Interviewer: Which surface of the target does this nanobody cover?

Designer: A helix, the adjoining strand and nearby loops of a dienelactone hydrolase domain-containing protein from an Actinomycetes bacterium. Every structure and effect on binding here is computed rather than measured.

Interviewer: Numbering runs sequentially along each chain, with no antibody scheme.

The target is: MGVTGFCMGGGLALLLGATSPQVRAVSAFYPAMPWADYQPEWSAYAGKVAAIHTSEGDGGSAAEPIREVAEAIGQAGGTVELFDYAGTQHAFVNDHRPEVFDAPSAQLALSRTVEEFRSALLS

The starting binder is: EVQLVESGGGLVQPGGSLRLSCAASGSTLSKYRNAWYRQAPGKGRELVAGIYENGGIEYADSVKGRFTISRDNAKNTLYLQMNSLRPEDTAVYYCAFLFIDRRRRIYRNYWGQGTLVTVSS

Structure prediction before any mutation:
Amino acid sequence: MGVTGFCMGGGLALLLGATSPQVRAVSAFYPAMPWADYQPEWSAYAGKVAAIHTSEGDGGSAAEPIREVAEAIGQAGGTVELFDYAGTQHAFVNDHRPEVFDAPSAQLALSRTVEEFRSALLS
Amino acid sequence: EVQLVESGGGLVQPGGSLRLSCAASGSTLSKYRNAWYRQAPGKGRELVAGIYENGGIEYADSVKGRFTISRDNAKNTLYLQMNSLRPEDTAVYYCAFLFIDRRRRIYRNYWGQGTLVTVSS
């Protein structure tokens, strides 16, 4: 099963990869990690894949919480890739928010999600 | 890209020994963190032993003193010597090489296809 999530839902999607055996692939968009009081069991990512799509306005792939999650997934035996989208703000995929929607970046991020899920779930 | 092929699995009685091999091609194993994982039926994949790029070694508590991880850089091959085997060691064993490209923000684990180890009387 592949899971995708946005903002707070992106953080929850990453957590589902660490808690549900059925989740094999995660695509998280500009995730917010609200779980300061407990940590995901990153060891569950062994053999799983994740992609994290960051917005520039949130600090991009260089933001420390994003780097820490990627390192944890990789060291646990998962595969993870971080993507930057220049000129974007939080929620750039949401076409109901025209002030932040960025169609080229949204299409690229969604096509990368489809490719990730095809590779991880059909092989 | 590196390609990994495991071998050496089989059926063995409790207390027996097996030596697993992981032949790497396409890149040199010393560029990666090298590890053995195993997956028992109905369970998640778990780390058994690992060698870091700098040669540091770690083992899961359940295998310490019984299993030895090693590598031969000239043959580009990772090994797992398994002694004093127990029924709970029954699993598919995978070798995995972790590649980190911090410039491109990629953490990629390359996996072999696995080799089955069955410990049963």

The first change is R108→N in CDR3, where arginine rests against target T79. What happens?

Designer: It is predicted to be very damaging, with no reliable pose. Asparagine may be too short to lie along the target strand.

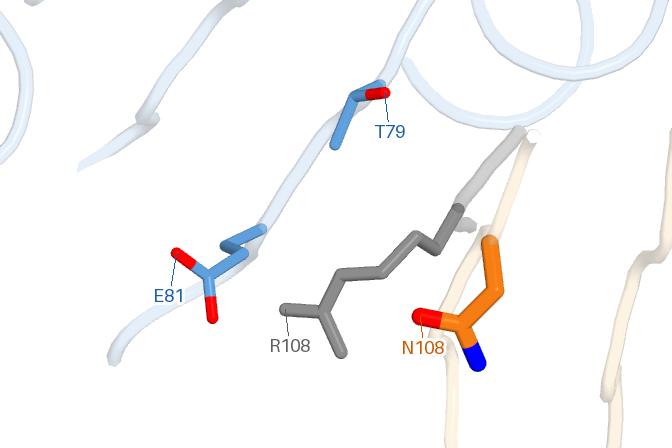
R108→N beside target T79 and E81, with the old side chain gray, the new one orange and target residues blue. These views use one predicted model apiece and draw its polar contacts as dashes; the description keeps to bonds found in a majority of the models.

Interviewer: Binder L98 covers G74 and Q75 on the target helix. What about L98→V?

Designer: That is predicted to be severely harmful, and the binder's placement becomes uncertain. Valine probably lacks the reach to cover the glycine.

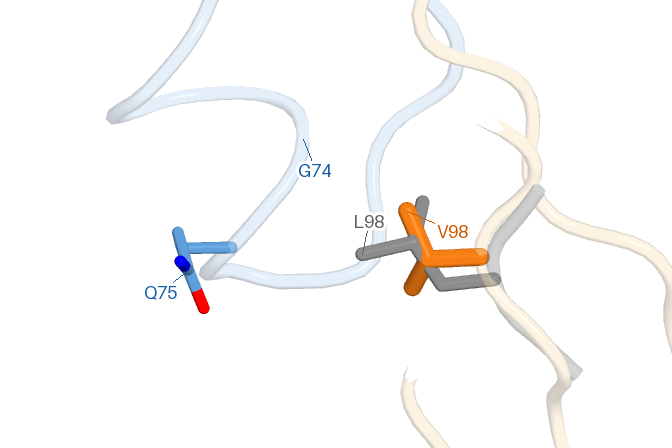
L98→V beside target G74 and Q75.

Interviewer: And L98→K with R105→K? Binder R105 touches target S61 and L82, and hydrogen-bonds to L82 backbone to backbone.

Designer: The pair is predicted to be very damaging, and no dependable pose emerges. Burying a charge at 98 could be costly, but neither change is isolated.

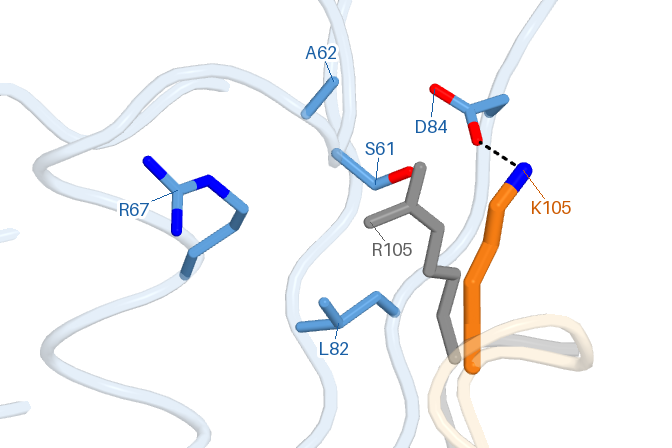
R105→K near target S61, R67, L82 and D84.

Interviewer: What about R104→G, where arginine only grazes target L82?

Designer: It is predicted to be highly harmful, leaving no trustworthy pose. The contacts don't explain this; perhaps glycine loosens CDR3.

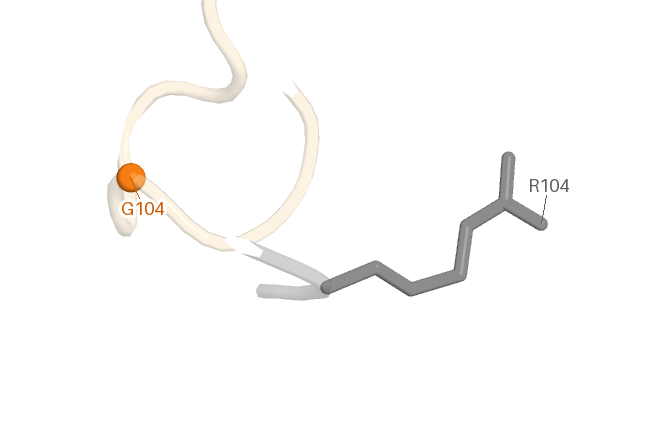
R104→G, with the variant superimposed on the earlier pose.

Interviewer: Still on the starting binder, R105→T changes the residue against target S61 and L82. How does it fare?

Designer: It is predicted to be helpful and becomes the incumbent, the design that later changes build on. Threonine keeps the packing and backbone bond with L82 but leaves S61, and binder L98 loses touch with target Q75. The backbone of binder R103 now bonds to target R67, although binder R104 brings a like charge close. The gain may come from the loop resettling.

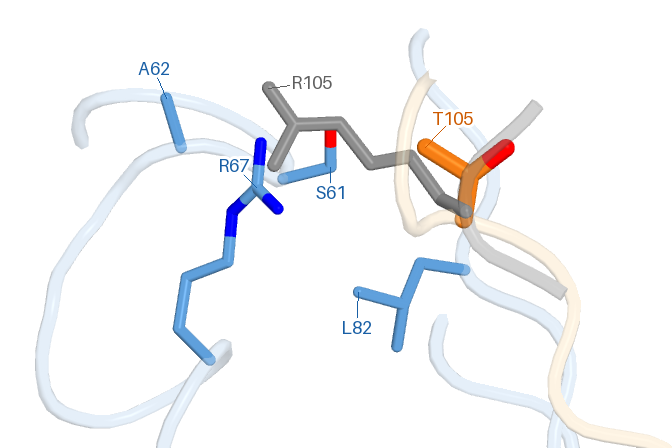
R105→T near target S61, R67 and L82.

Interviewer: Next come I106→L and Y107→W. Isoleucine touches target E81; tyrosine lies on target A70, E71, G74 and V80, pairing backbones with V80.

Designer: Together they are predicted to be advantageous, and both are kept. Those contacts persist, while tryptophan also reaches target L82 and hydrogen-bonds to E71. Its larger ring plausibly fills the space between helix and strand better, though leucine may share the credit.

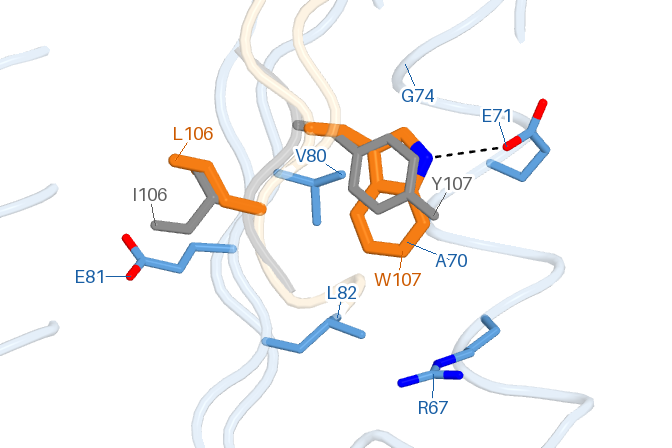
I106→L and Y107→W near target A70, E71, G74, V80, E81 and L82.

Interviewer: In CDR1, R33 hydrogen-bonds to target Q75. What does R33→K do?

Designer: This change is predicted to be helpful and joins the incumbent. Lysine bonds to both the side chain and backbone of Q75, while binder Y37 loses its bond to that backbone. A compact charged tip may suit the exposed carbonyl near the helix's end.

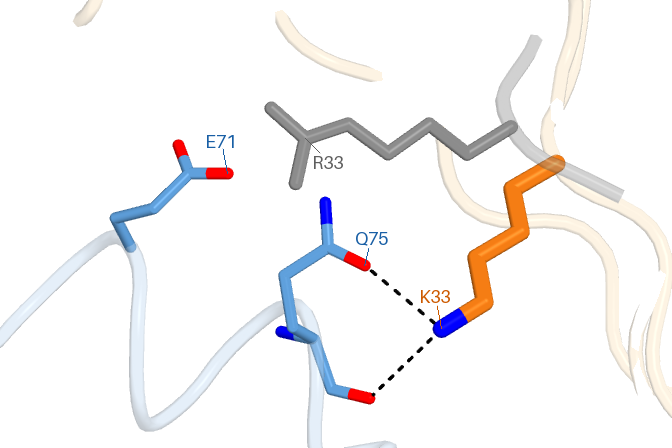
R33→K near target E71 and Q75.

Interviewer: Binder T105 pairs backbones with target L82. What about T105→L?

Designer: It is predicted to be tolerated, without gain, so threonine stays. Leucine keeps the backbone bond and touches target S61 and L82. Binder R102 gains a salt bridge to target E71, while R103 and R104 leave target R67. These exchanges may cancel out.

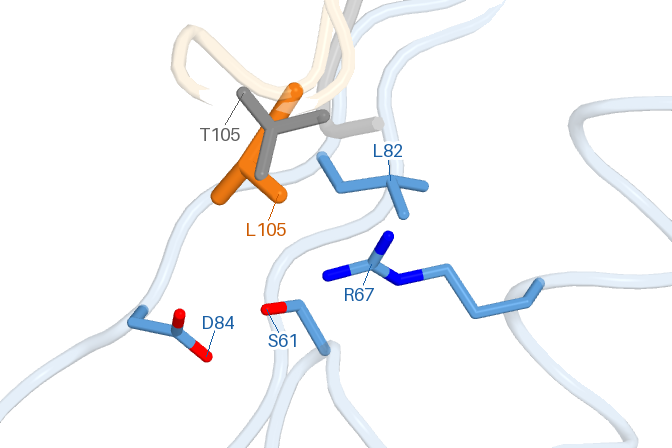
T105→L near target S61, R67, L82 and D84.

Interviewer: Suppose Y52→N in CDR2 comes with R104→G. The tyrosine brushes target Q75, and the arginine sits near the like-charged target R67.

Designer: That combination is predicted to be very harmful. The pose shifts, N52 has no lasting contact and G104 just skims target E71. Binder R108 gains a salt bridge to target E81, but K33 loses a bond to target Q75, and Y37 comes off target A46 and A76. Glycine is a suspect, given its earlier result, though this trial cannot separate the changes.

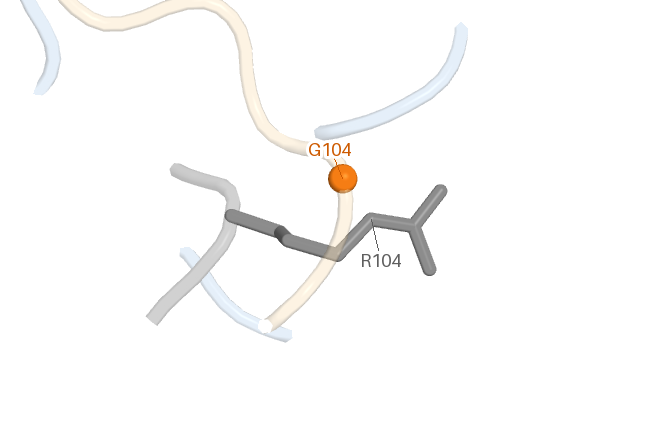
R104→G, with the earlier binder superimposed on the variant's pose.

Interviewer: And Y52→F alone, at that light contact with target Q75?

Designer: It is predicted to be harmless, and the incumbent stands. Phenylalanine brushes Q75 just as lightly, suggesting the hydroxyl contributes little. Binder R104 also moves away from target R67, with no evident benefit.

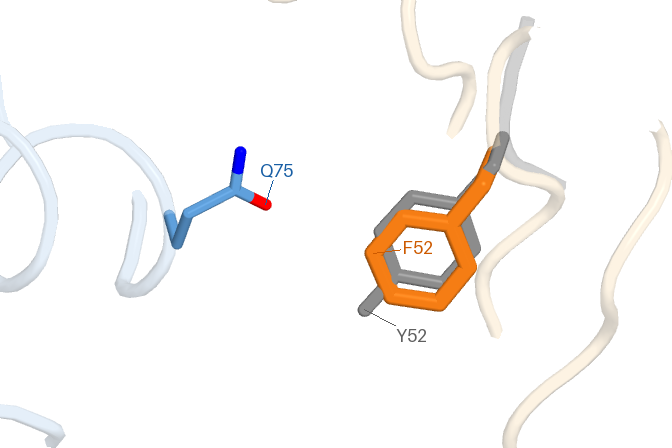
Y52→F beside target Q75.

Interviewer: What does L98→T do, where leucine lies over target G74 and Q75?

Designer: It is predicted to be harmful. Threonine hardly reaches G74 and loses Q75. Like valine, it is short and branches near the backbone, so reach again seems the problem.

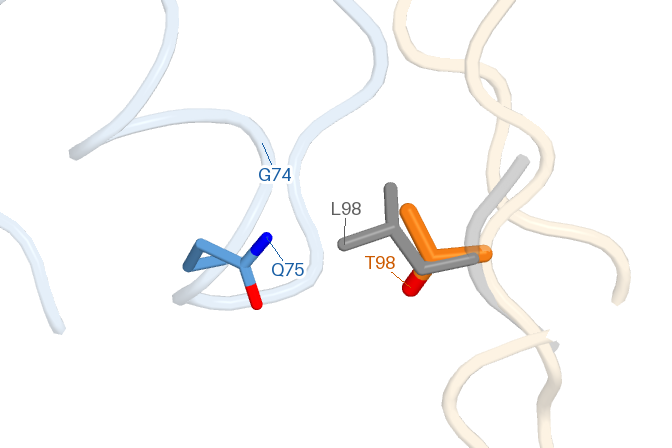
L98→T beside target G74 and Q75.

Interviewer: And L98→Y, over the same patch?

Designer: Tyrosine is predicted to be tolerated, but no better, so leucine remains. It covers target G74 and Q75 and hydrogen-bonds to E71 and the Q75 backbone. Binder W107 loses contact with G74, which may offset those additions.

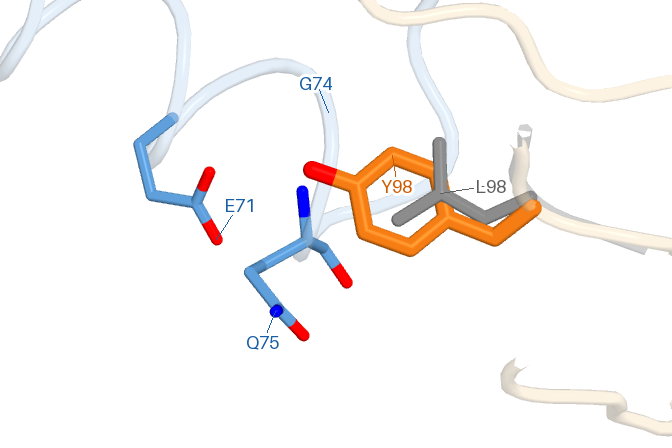
L98→Y beside target E71, G74 and Q75.

Interviewer: T105→R restores the original residue at the backbone pairing with target L82. What follows?

Designer: The reversal is predicted to be harmless, and the incumbent is unchanged. Arginine keeps the pairing, touches L82, bonds to target S61 and forms a salt bridge with target D84. As with leucine, the loop trades its R67 contacts for a bridge to E71. Threonine's earlier advantage apparently depends on the surrounding sequence.

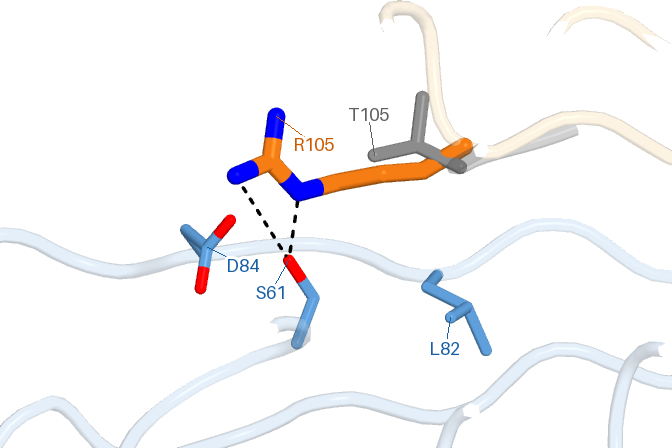
T105→R near target S61, L82 and D84.

Interviewer: Binder W107 spans target A70, E71, G74, V80 and L82. How does W107→V fare?

Designer: It is predicted to be severely damaging, with no credible pose. Valine presumably cannot bridge helix and strand as an aromatic ring does.

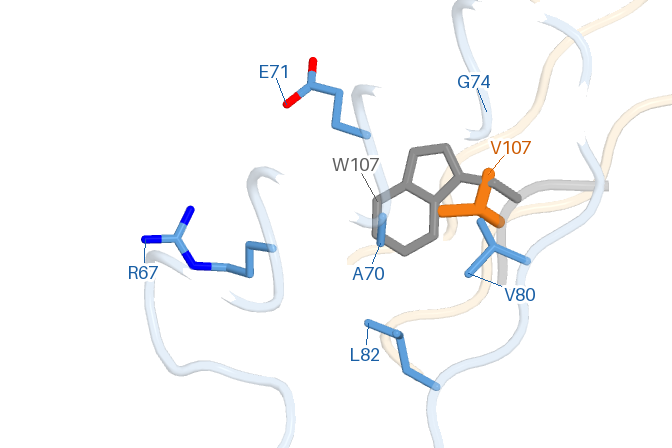
W107→V near target A70, E71, G74, V80 and L82.

Interviewer: What about N109→G? Asparagine bonds to the backbones of target G74 and G78 and touches G77, while its own backbone bonds to T79.

Designer: The change is predicted to be very harmful, leaving the pose unresolved. The likely loss is the amide, which suits the exposed backbone of this glycine-rich turn.

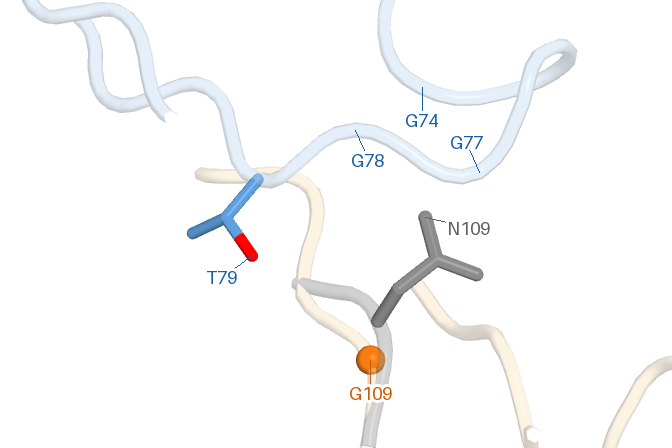
N109→G beside target G74, G77, G78 and T79.

Interviewer: And R108→K with N109→I, changing the residues against target T79 and that turn?

Designer: They are predicted to be highly damaging, again without a reliable pose. Isoleucine cannot replace the amide's hydrogen bonds, which may be explanation enough, but lysine could contribute.

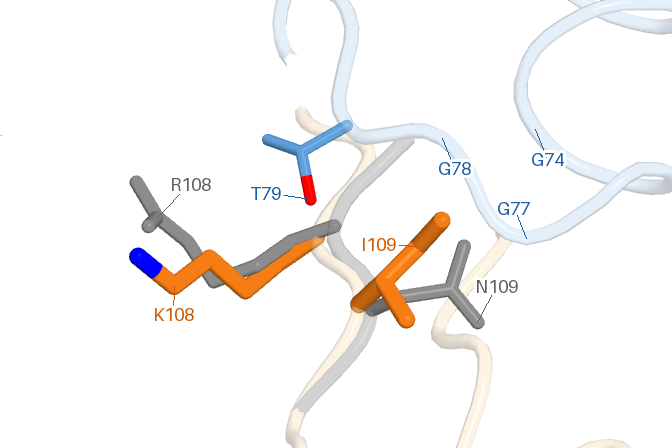
R108→K and N109→I near target G74, G77, G78 and T79, with the variant superimposed on the earlier pose.

Interviewer: Which design comes out best overall?

Designer: The one carrying R33→K, R105→T, I106→L and Y107→W. It has a confidently modelled interface and is predicted to bind far better than the start.

Its sequence is: EVQLVESGGGLVQPGGSLRLSCAASGSTLSKYKNAWYRQAPGKGRELVAGIYENGGIEYADSVKGRFTISRDNAKNTLYLQMNSLRPEDTAVYYCAFLFIDRRRTLWRNYWGQGTLVTVSS

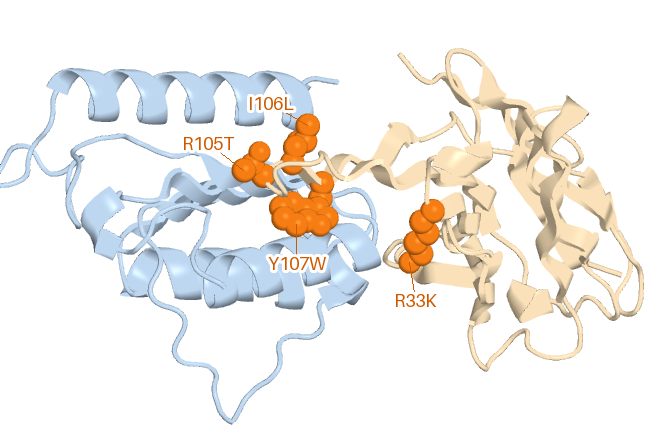
The final complex, with the target pale blue, the binder pale orange and the changed side chains as orange spheres.

Interviewer: So what does this target want from a binder?

Designer: The predictions favor a CDR3 running along the target strand, with the backbones of 105 and 107 bonded to target L82 and V80. They favor a large aromatic at 107, asparagine at 109 against the turn, leucine or tyrosine at 98 over target G74, and lysine at 33 for target Q75. Binder L106 and R108 lie on the strand, while framework Y37, R45 and W111 cover the neighboring loops.

Position 105 accepts threonine, leucine or arginine, and 52 accepts tyrosine or phenylalanine. The predictions argue against short side chains at 98, 107 and 108, removing the amide at 109, and glycine at 104, even though that position hardly touches the target.